Fitting a helical minibinder to a bacterial nucleotidyltransferase

The site on this bacterial nucleotidyltransferase mixes greasy side chains with acids, bases and other polar groups across a mostly helical surface. A binder must cover the nonpolar patches without stripping water from polar groups that it cannot partner. Here an 88-residue minibinder takes on that problem. All the structures and outcomes come from prediction, and none has been measured.

Target sequence: MSRAGTKYIEVHMALDLSGLEKAVKSFEEAVDYSNNLPENIAADIVRDSVIQRFEYTYELGWKLLQRWIKLNIGPEEAEPRTKKDLFRLAAKKNLIDDPSPWFEFSEARNQVARTYNEKNAKYVYDVAIKFLPAVKVLLKELEQNND

Starting binder: EEEEEEEEEEEEDDRDFEVLERRMEIYDVLFDMLKDFVAEFEKLKEILDDKEGIDELEEEILKGFKVPLKIQRRLFKILEEAEEEEEE

The two are predicted to dock like this:
């Protein structure tokens, strides 16, 4: 087995952003739908659907961010050990505007995973509404830095 | 040797993304069904004079949607626990 010939091929390892693109589109559609419903049982159900889309869009977003960091950080830079350090580094690299809202997104995601009740759902929904514009920024920045 | 380790990590990350996309597709199916039901009941309300009777029926059907949403959350939690066990 020879590795000599392949070591010097110049390859740009582009991220596949299509999954996040689909997730953001679906998330935005659910948020828009929720904003247009009067308060009733359908609105409660749609709120749950918005929360579910927040959950998987957040997971896709931070995992793609983590992968971007791995591809674009030299071996002499330490990989972030926590999500807080991931988001701080992402802000330093201009992939997100501010790490602090992302700390809140992470906490909201963890709360829904552990406990689902009406108060928690309303809180997470409010956080999800803030998350939509933030993840659109991340997607745009990943696209612009995915050359 | 470092290239081999990086390739293995990328392969595992690609499988993680694929699993998340499959979860997303399941959620989208149920959301589309909900939207279709709401739209059909709005059409019925435009035709029929008994809007209170239609509202009552719509409410009963929409309460039924809570069951598949709870099942989705259980499925998602099972998948998360399986991923954590494989990492160990």
């Amino acid at each position: 087995m020879s590795r000599a010939g392949t070591k010097y091929i110049e390859v740009h390892m582009a991220l596949d952003l299509s999954g996040l693109e689909k997730a953001v589109k679906s998330f935005e559609e659910a948020v828009d739908y929720s904003n247009n419903l009067p308060e009733n049982i359908a609105a409660d159900i749609v709120r749950d659907s918005v929360i579910q889309r927040f959950e998987y869009t957040y997971e896709l977003g931070w995992k793609l961010l983590q992968r971007w960091i791995k591809l674009n950080i030299g071996p002499e830079e330490a990989e972030p050990r926590t999500k807080k350090d991931l988001f701080r580094l992402a802000a330093k690299k201009n992939l997100i505007d501010d790490p602090s809202p992302w700390f809140e997104f992470s906490e909201a995601r963890n709360q829904v995973a552990r406990t689902y009740n009406e108060k928690n759902a309303k809180y997470v929904y409010d956080v999800a509404i803030k998350f939509l514009p933030a993840v659109k920024v991340l997607l745009k920045e990943l696209e612009q830095n995915n050359d | 040797e470092e290239e081999e380790e990086e390739e293995e990590e990328e392969e595992e990350d690609d499988r993680d993304f694929e699993v998340l996309e499959r979860r997303m597709e399941i959620y989208d199916v149920l959301f589309d069904m909900l939207k279709d039901f709401v739209a059909e009941f709005e059409k019925l309300k435009e035709i029929l004079d008994d809007k209170e009777g239609i509202d009552e029926l719509e409410e009963e059907i929409l309460k039924g949607f809570k069951v598949p949403l709870k099942i989705q959350r259980r499925l998602f939690k099972i998948l998360e626990e399986a991923e954590e066990e494989e990492e160990e």

Each trial alters the baseline, meaning the best design so far. Residues belong to the binder unless marked as the target's.

Trial 1 combines Arg23→His, Arg73→His, Lys77→Glu and Glu80→Met. Arg23 has no steady partner, Arg73 meets target Glu55 and Tyr116, Lys77 grazes target Ala113, and Glu80 pairs with target Arg109 close to target Glu59. If the binder is changed this way, it is predicted to bind more strongly, and all four changes are kept. His73 hydrogen-bonds to target Glu55, and Glu77 takes over the salt bridge to target Arg109, though it also lies near that same acid. Met80 rests on target Glu59, plausibly relieving repulsion, but no change can be credited alone.

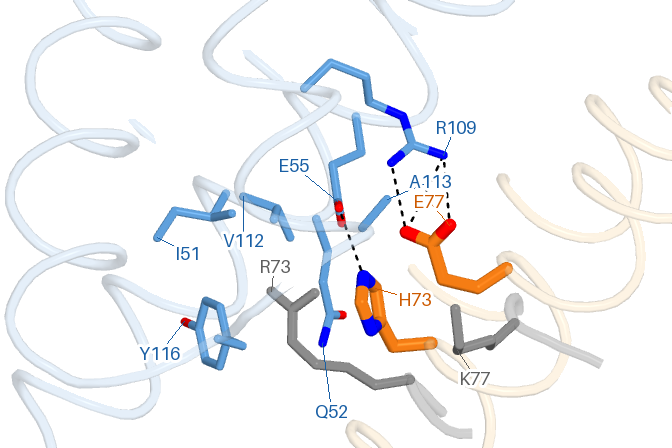
Arg73→His and Lys77→Glu near target Glu55, Arg109 and Ala113, with old side chains gray, new ones orange and target residues blue. Here and below, any dashes link polar atoms that lie close in one sampled model; the text counts only contacts that most of the models share.

Trial 2 makes Glu10→Lys, where the acid only brushes target Arg67. The predicted summary is a neutral change, and the baseline stays. The lysine finds no steady partner, so charge probably matters little here.

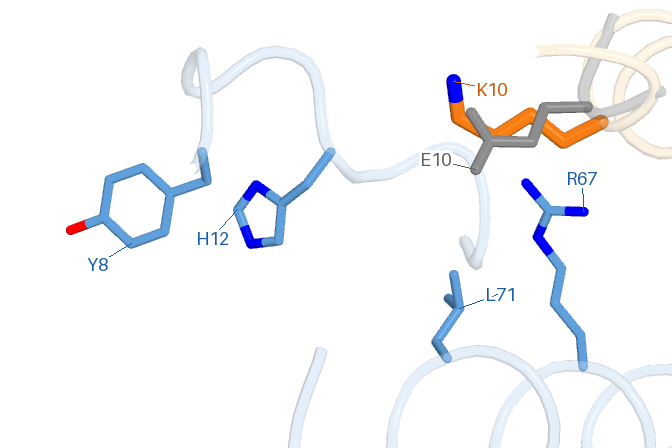
Glu10→Lys near target Arg67 and Leu71.

Trial 3 makes Tyr27→Gln, replacing a ring that lies against target Gln52 and Tyr56. When this is introduced into the baseline, predicted binding improves, and Gln27 is kept. It still touches target Tyr56 and adds hydrogen bonds with target Gln52 and Arg53, the latter involving backbone. An amide can both donate and accept such bonds, which likely suits this polar spot.

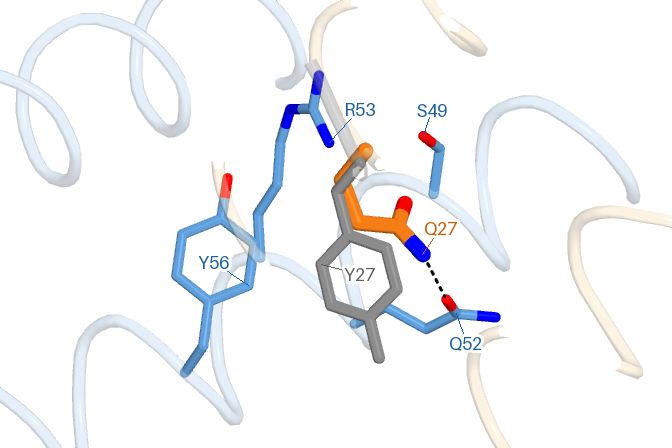
Tyr27→Gln among target Gln52, Arg53 and Tyr56.

Trial 4 pairs Leu20→Tyr with Glu21→Ser. Leu20 sits against target Glu59, Leu60 and Lys63, while Glu21 forms a salt bridge with target Lys22. Seemingly, the variant's computed affinity is lower than the baseline's, so it is dropped. Tyr20 no longer touches target Glu59, and Ser21 gives up the bridge. Either loss could be responsible.

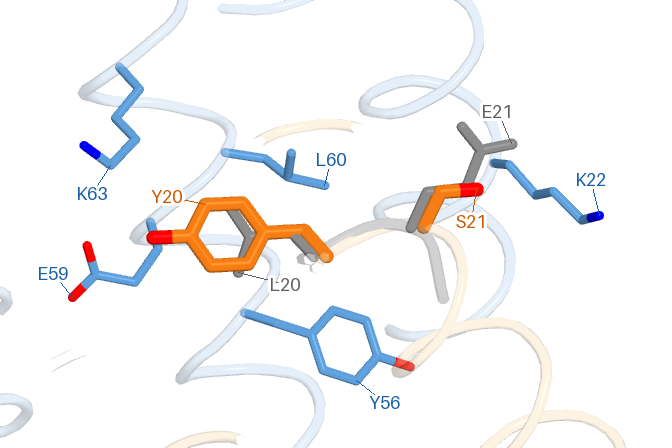
Leu20→Tyr and Glu21→Ser near target Lys22, Glu59, Leu60 and Lys63.

Trial 5 combines Leu20→Val, His23→Arg, Lys63→Phe and Phe76→Tyr. Leu20 covers the patch around target Leu60, His23 and Lys63 skim the surface, and Phe76 leans on target Glu55 and Tyr56. When these are applied, modelled binding should weaken, and none is kept. The binder shifts, Tyr76 makes only glancing contact, and salt bridges to target Arg67 and Lys70 vanish. These losses may outweigh Phe63's new contact with target Ile41.

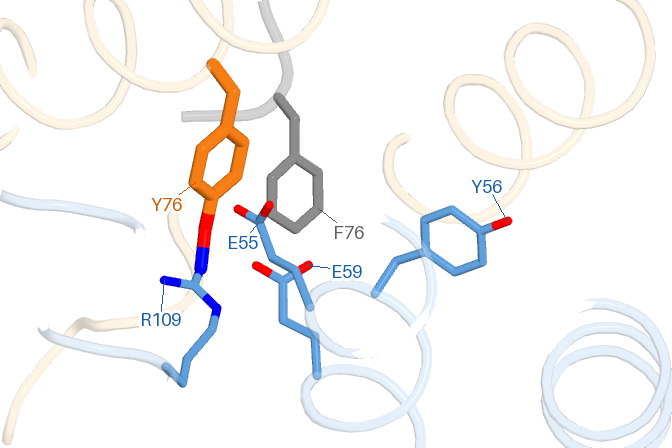
Phe76→Tyr near target Glu55, Tyr56, Glu59 and Arg109.

Trial 6 pairs Asp14→Glu with Leu69→Met. Asp14 bridges to target Arg67, and Leu69 shares a backbone hydrogen bond with target Gln52. The pair yields a binder expected to grip about as firmly as the baseline, which stays. Glu14 keeps the bridge, while Met69 settles against target Ile45 and Ser49, apparently an even trade.

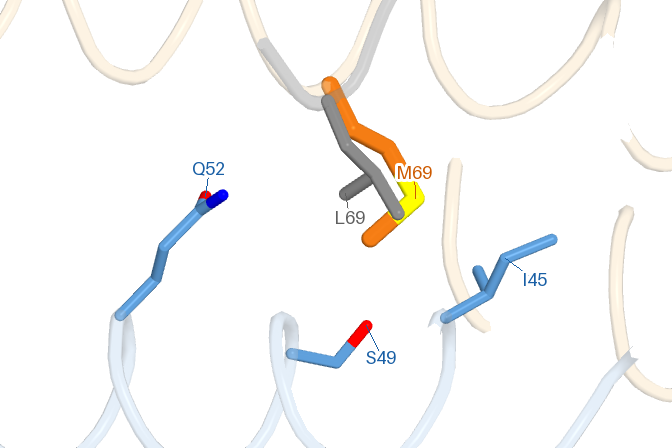
Leu69→Met near target Ile45, Ser49 and Gln52.

Trial 7 pairs Leu20→Ile with Glu42→Ile. Leu20 touches target Glu59, Leu60 and Lys63, whereas Glu42 has no lasting contact. If the binder takes both changes, it is predicted to bind more strongly, and both carry forward. Ile20 retains target Glu59 and Leu60, Ile42 covers Pro38 and Ile41 in a target loop, and nearby Lys45 gains a salt bridge to target Glu39. Engaging that loop is a plausible cause, although the two changes are not separated.

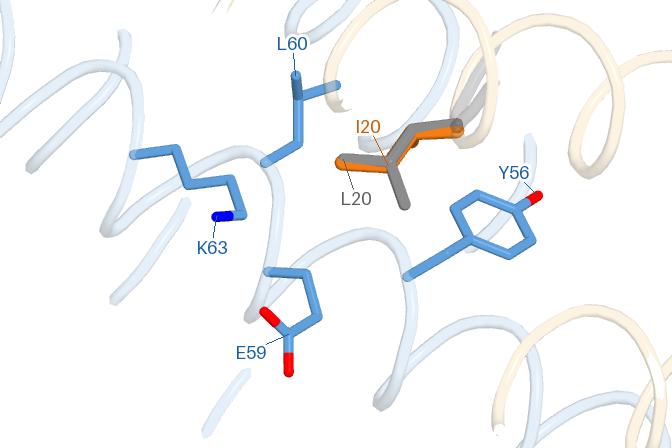
Leu20→Ile near target Tyr56, Glu59, Leu60 and Lys63.

Trial 8 makes Glu25→Ile and Ile42→Leu. Glu25 pairs with target Lys22, and Ile42 lies on the target loop. In summary, the prediction is a neutral change, and neither is adopted. Leu42 keeps the loop contacts, while Ile25 has no steady partner, suggesting that the lost salt bridge is worth little.

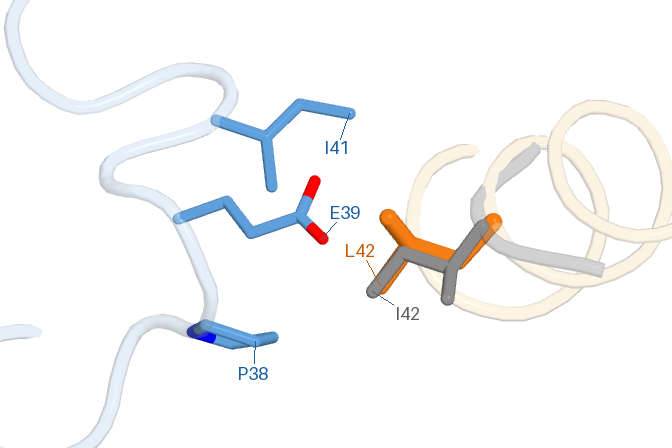
Ile42→Leu beside target Pro38, Glu39 and Ile41.

Trial 9 combines Phe31→Leu, Phe41→Leu, Glu58→Ser and Leu69→Ala. Phe31 nestles among target Ala30, Tyr33, Ser49 and Arg53, Phe41 and Glu58 graze target Ile41, and Leu69 meets target Asp48 and Gln52. When these enter the baseline, predicted binding declines, so they are discarded. Leu31 misses target Ser49, Ala69 hardly reaches target Gln52, and Gln27 and His73 lose their hold on that glutamine too. The smaller side chains probably leave the center underfilled.

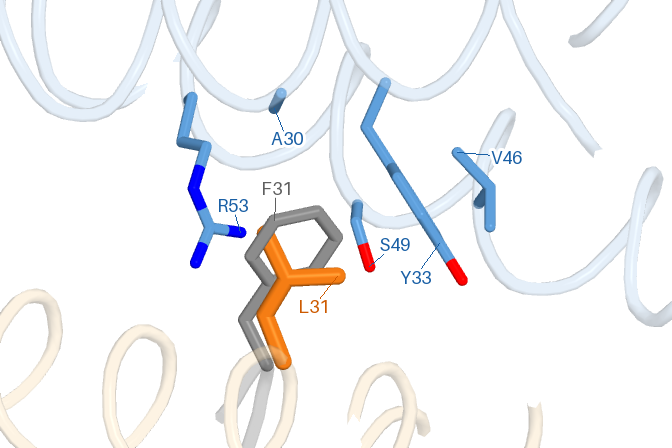
Phe31→Leu among target Ala30, Tyr33, Ser49 and Arg53.

Trial 10 pairs Asp32→Ser with Lys66→Arg. Asp32 makes no steady contact, and Lys66 lies along target Ile45. The variant's computed affinity appears higher, and it becomes the baseline. Ser32 also lacks a partner, but Arg66 keeps the packing and adds a salt bridge to target Asp44. Arginine's broad charged tip offers the likelier explanation, though the serine may contribute.

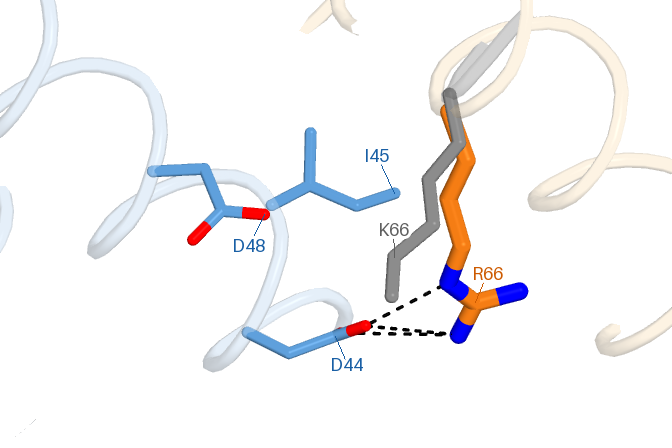
Lys66→Arg near target Asp44, Ile45 and Asp48.

Trial 11 combines Lys35→Arg, Ile42→Pro, Leu69→Ile and Glu83→Gln. The old residues meet target Tyr33, Pro38, Asp48 with Gln52, and Lys63, respectively. When the set is applied, binding is expected to weaken, and the baseline stands. The binder moves, Pro42 leaves target Pro38, Ile69 keeps only its backbone bond, and Gln83 loses a salt bridge. Proline also tends to disturb helices, which may add to the cost.

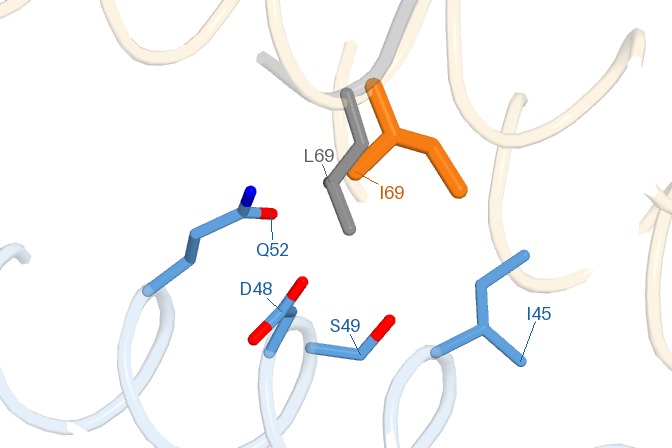
Leu69→Ile near target Ile45, Asp48, Ser49 and Gln52.

Trial 12 makes Asp14→Glu alone, lengthening an acid paired with target Arg67. This yields a binder predicted to grip about as firmly, so Asp14 stays. Glu14 forms no steady contact this time, which suggests that this outlying bridge is dispensable.

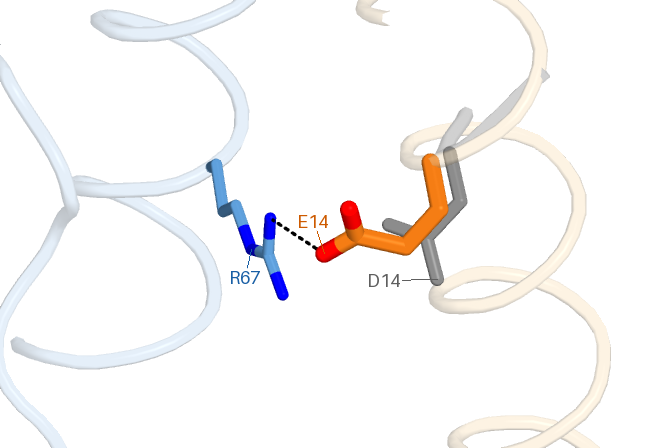
Asp14→Glu beside target Arg67.

Trial 13 combines Asp13→Glu, Phe31→Tyr, Leu69→Tyr and Glu83→Gln. Asp13 and Glu83 bridge to target Arg67 and Lys63, respectively, Phe31 sits by target Tyr33, and Leu69 touches target Asp48 and Gln52. If so altered, the binder is predicted to bind far less strongly, and the set is rejected. Glu13 adds a bridge to target Lys70, Tyr31 keeps its neighbors, Tyr69 moves to target Ile45 and Ser49, and Gln83 loses its partner. The contacts do not explain so large a drop, though accommodating two tyrosines may be costly.

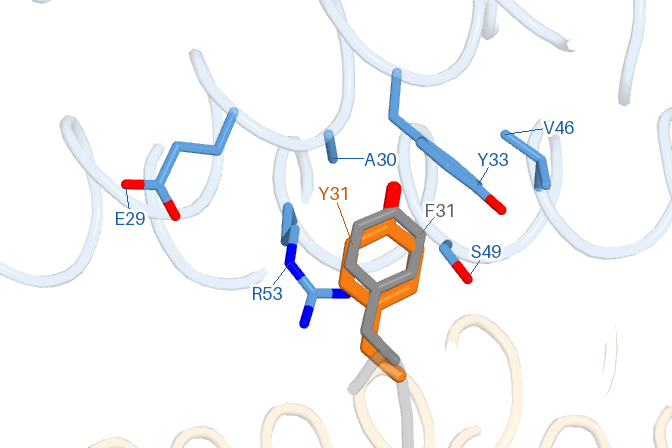
Phe31→Tyr among target Ala30, Tyr33, Ser49 and Arg53.

Trial 14 pairs Asp13→Glu with Arg66→Lys. Asp13 bridges to target Arg67, and Arg66 engages target Asp44 and Ile45. The predicted summary is a setback, leaving the baseline in place. Glu13 and Lys66 gain bridges to target Lys70 and Asp48, respectively, but Met24, Phe65 and Leu69 lose packing. Extra charge pairs apparently need not make up for a looser fit.

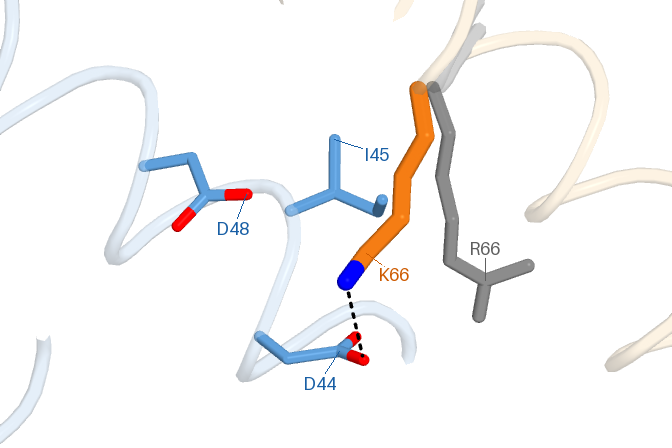
Arg66→Lys near target Asp44, Ile45 and Asp48.

Trial 15 makes Glu9→Lys, where the acid just reaches target Lys70. When this is introduced, modelled binding holds steady, and Glu9 remains. Lys9 has no lasting contact, probably because it lies at the fringe of the site.

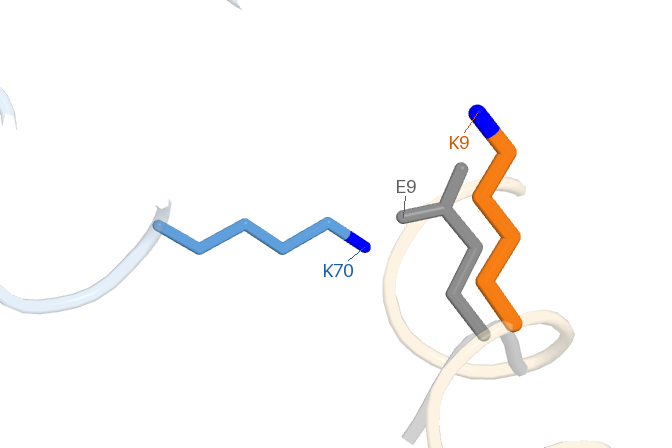
Glu9→Lys near target Lys70.

Trial 16 makes His73→Val. The histidine rests on target Gln52 and Tyr116 and hydrogen-bonds to target Glu55. Seemingly, the variant's predicted affinity is lower, so His73 stays. Val73 touches only target Gln52, and neighboring Leu69 loses packing. Valine likely lacks both the reach and the polarity this position uses.

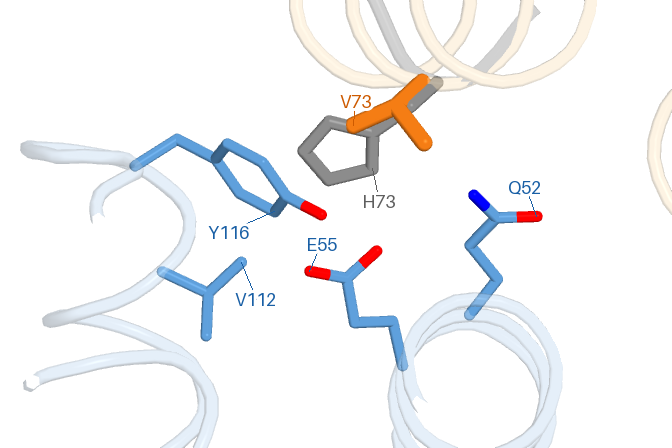
His73→Val near target Gln52, Glu55 and Tyr116.

The best design is the one from trial 10, predicted to bind far better than the start. It carries Leu20→Ile, Arg23→His, Tyr27→Gln, Asp32→Ser, Glu42→Ile, Lys66→Arg, Arg73→His, Lys77→Glu and Glu80→Met.

Final binder: EEEEEEEEEEEEDDRDFEVIERHMEIQDVLFSMLKDFVAEFIKLKEILDDKEGIDELEEEILKGFRVPLKIQHRLFEILMEAEEEEEE

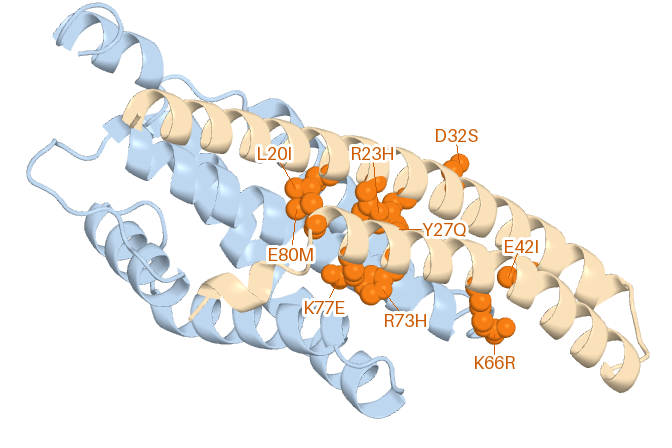
The final complex, with the target pale blue, the binder pale orange and side chains that differ from the start as orange spheres.

The predictions favor a binder with hydrogen-bonding side chains at the center: glutamine at position 27 for target Gln52, and histidine at 73 for target Glu55. Single changes support both. Around them, on evidence from combined changes, they favor closely fitted nonpolar residues: isoleucine at 20, phenylalanine at 31 and 76, leucine or methionine at 69, and isoleucine or leucine at 42 against the target loop. Arginine at 66 appears to suit target Asp44 and Ile45.

Charges at binder positions 9, 10 and 25 seem to matter little, and more salt bridges do not guarantee better predicted binding. The predictions disfavor valine at 73 and, less certainly, combinations that shrink residues 31 and 69, put tyrosine at 20, 31, 69 or 76, place proline at 42, or remove the acid at 83.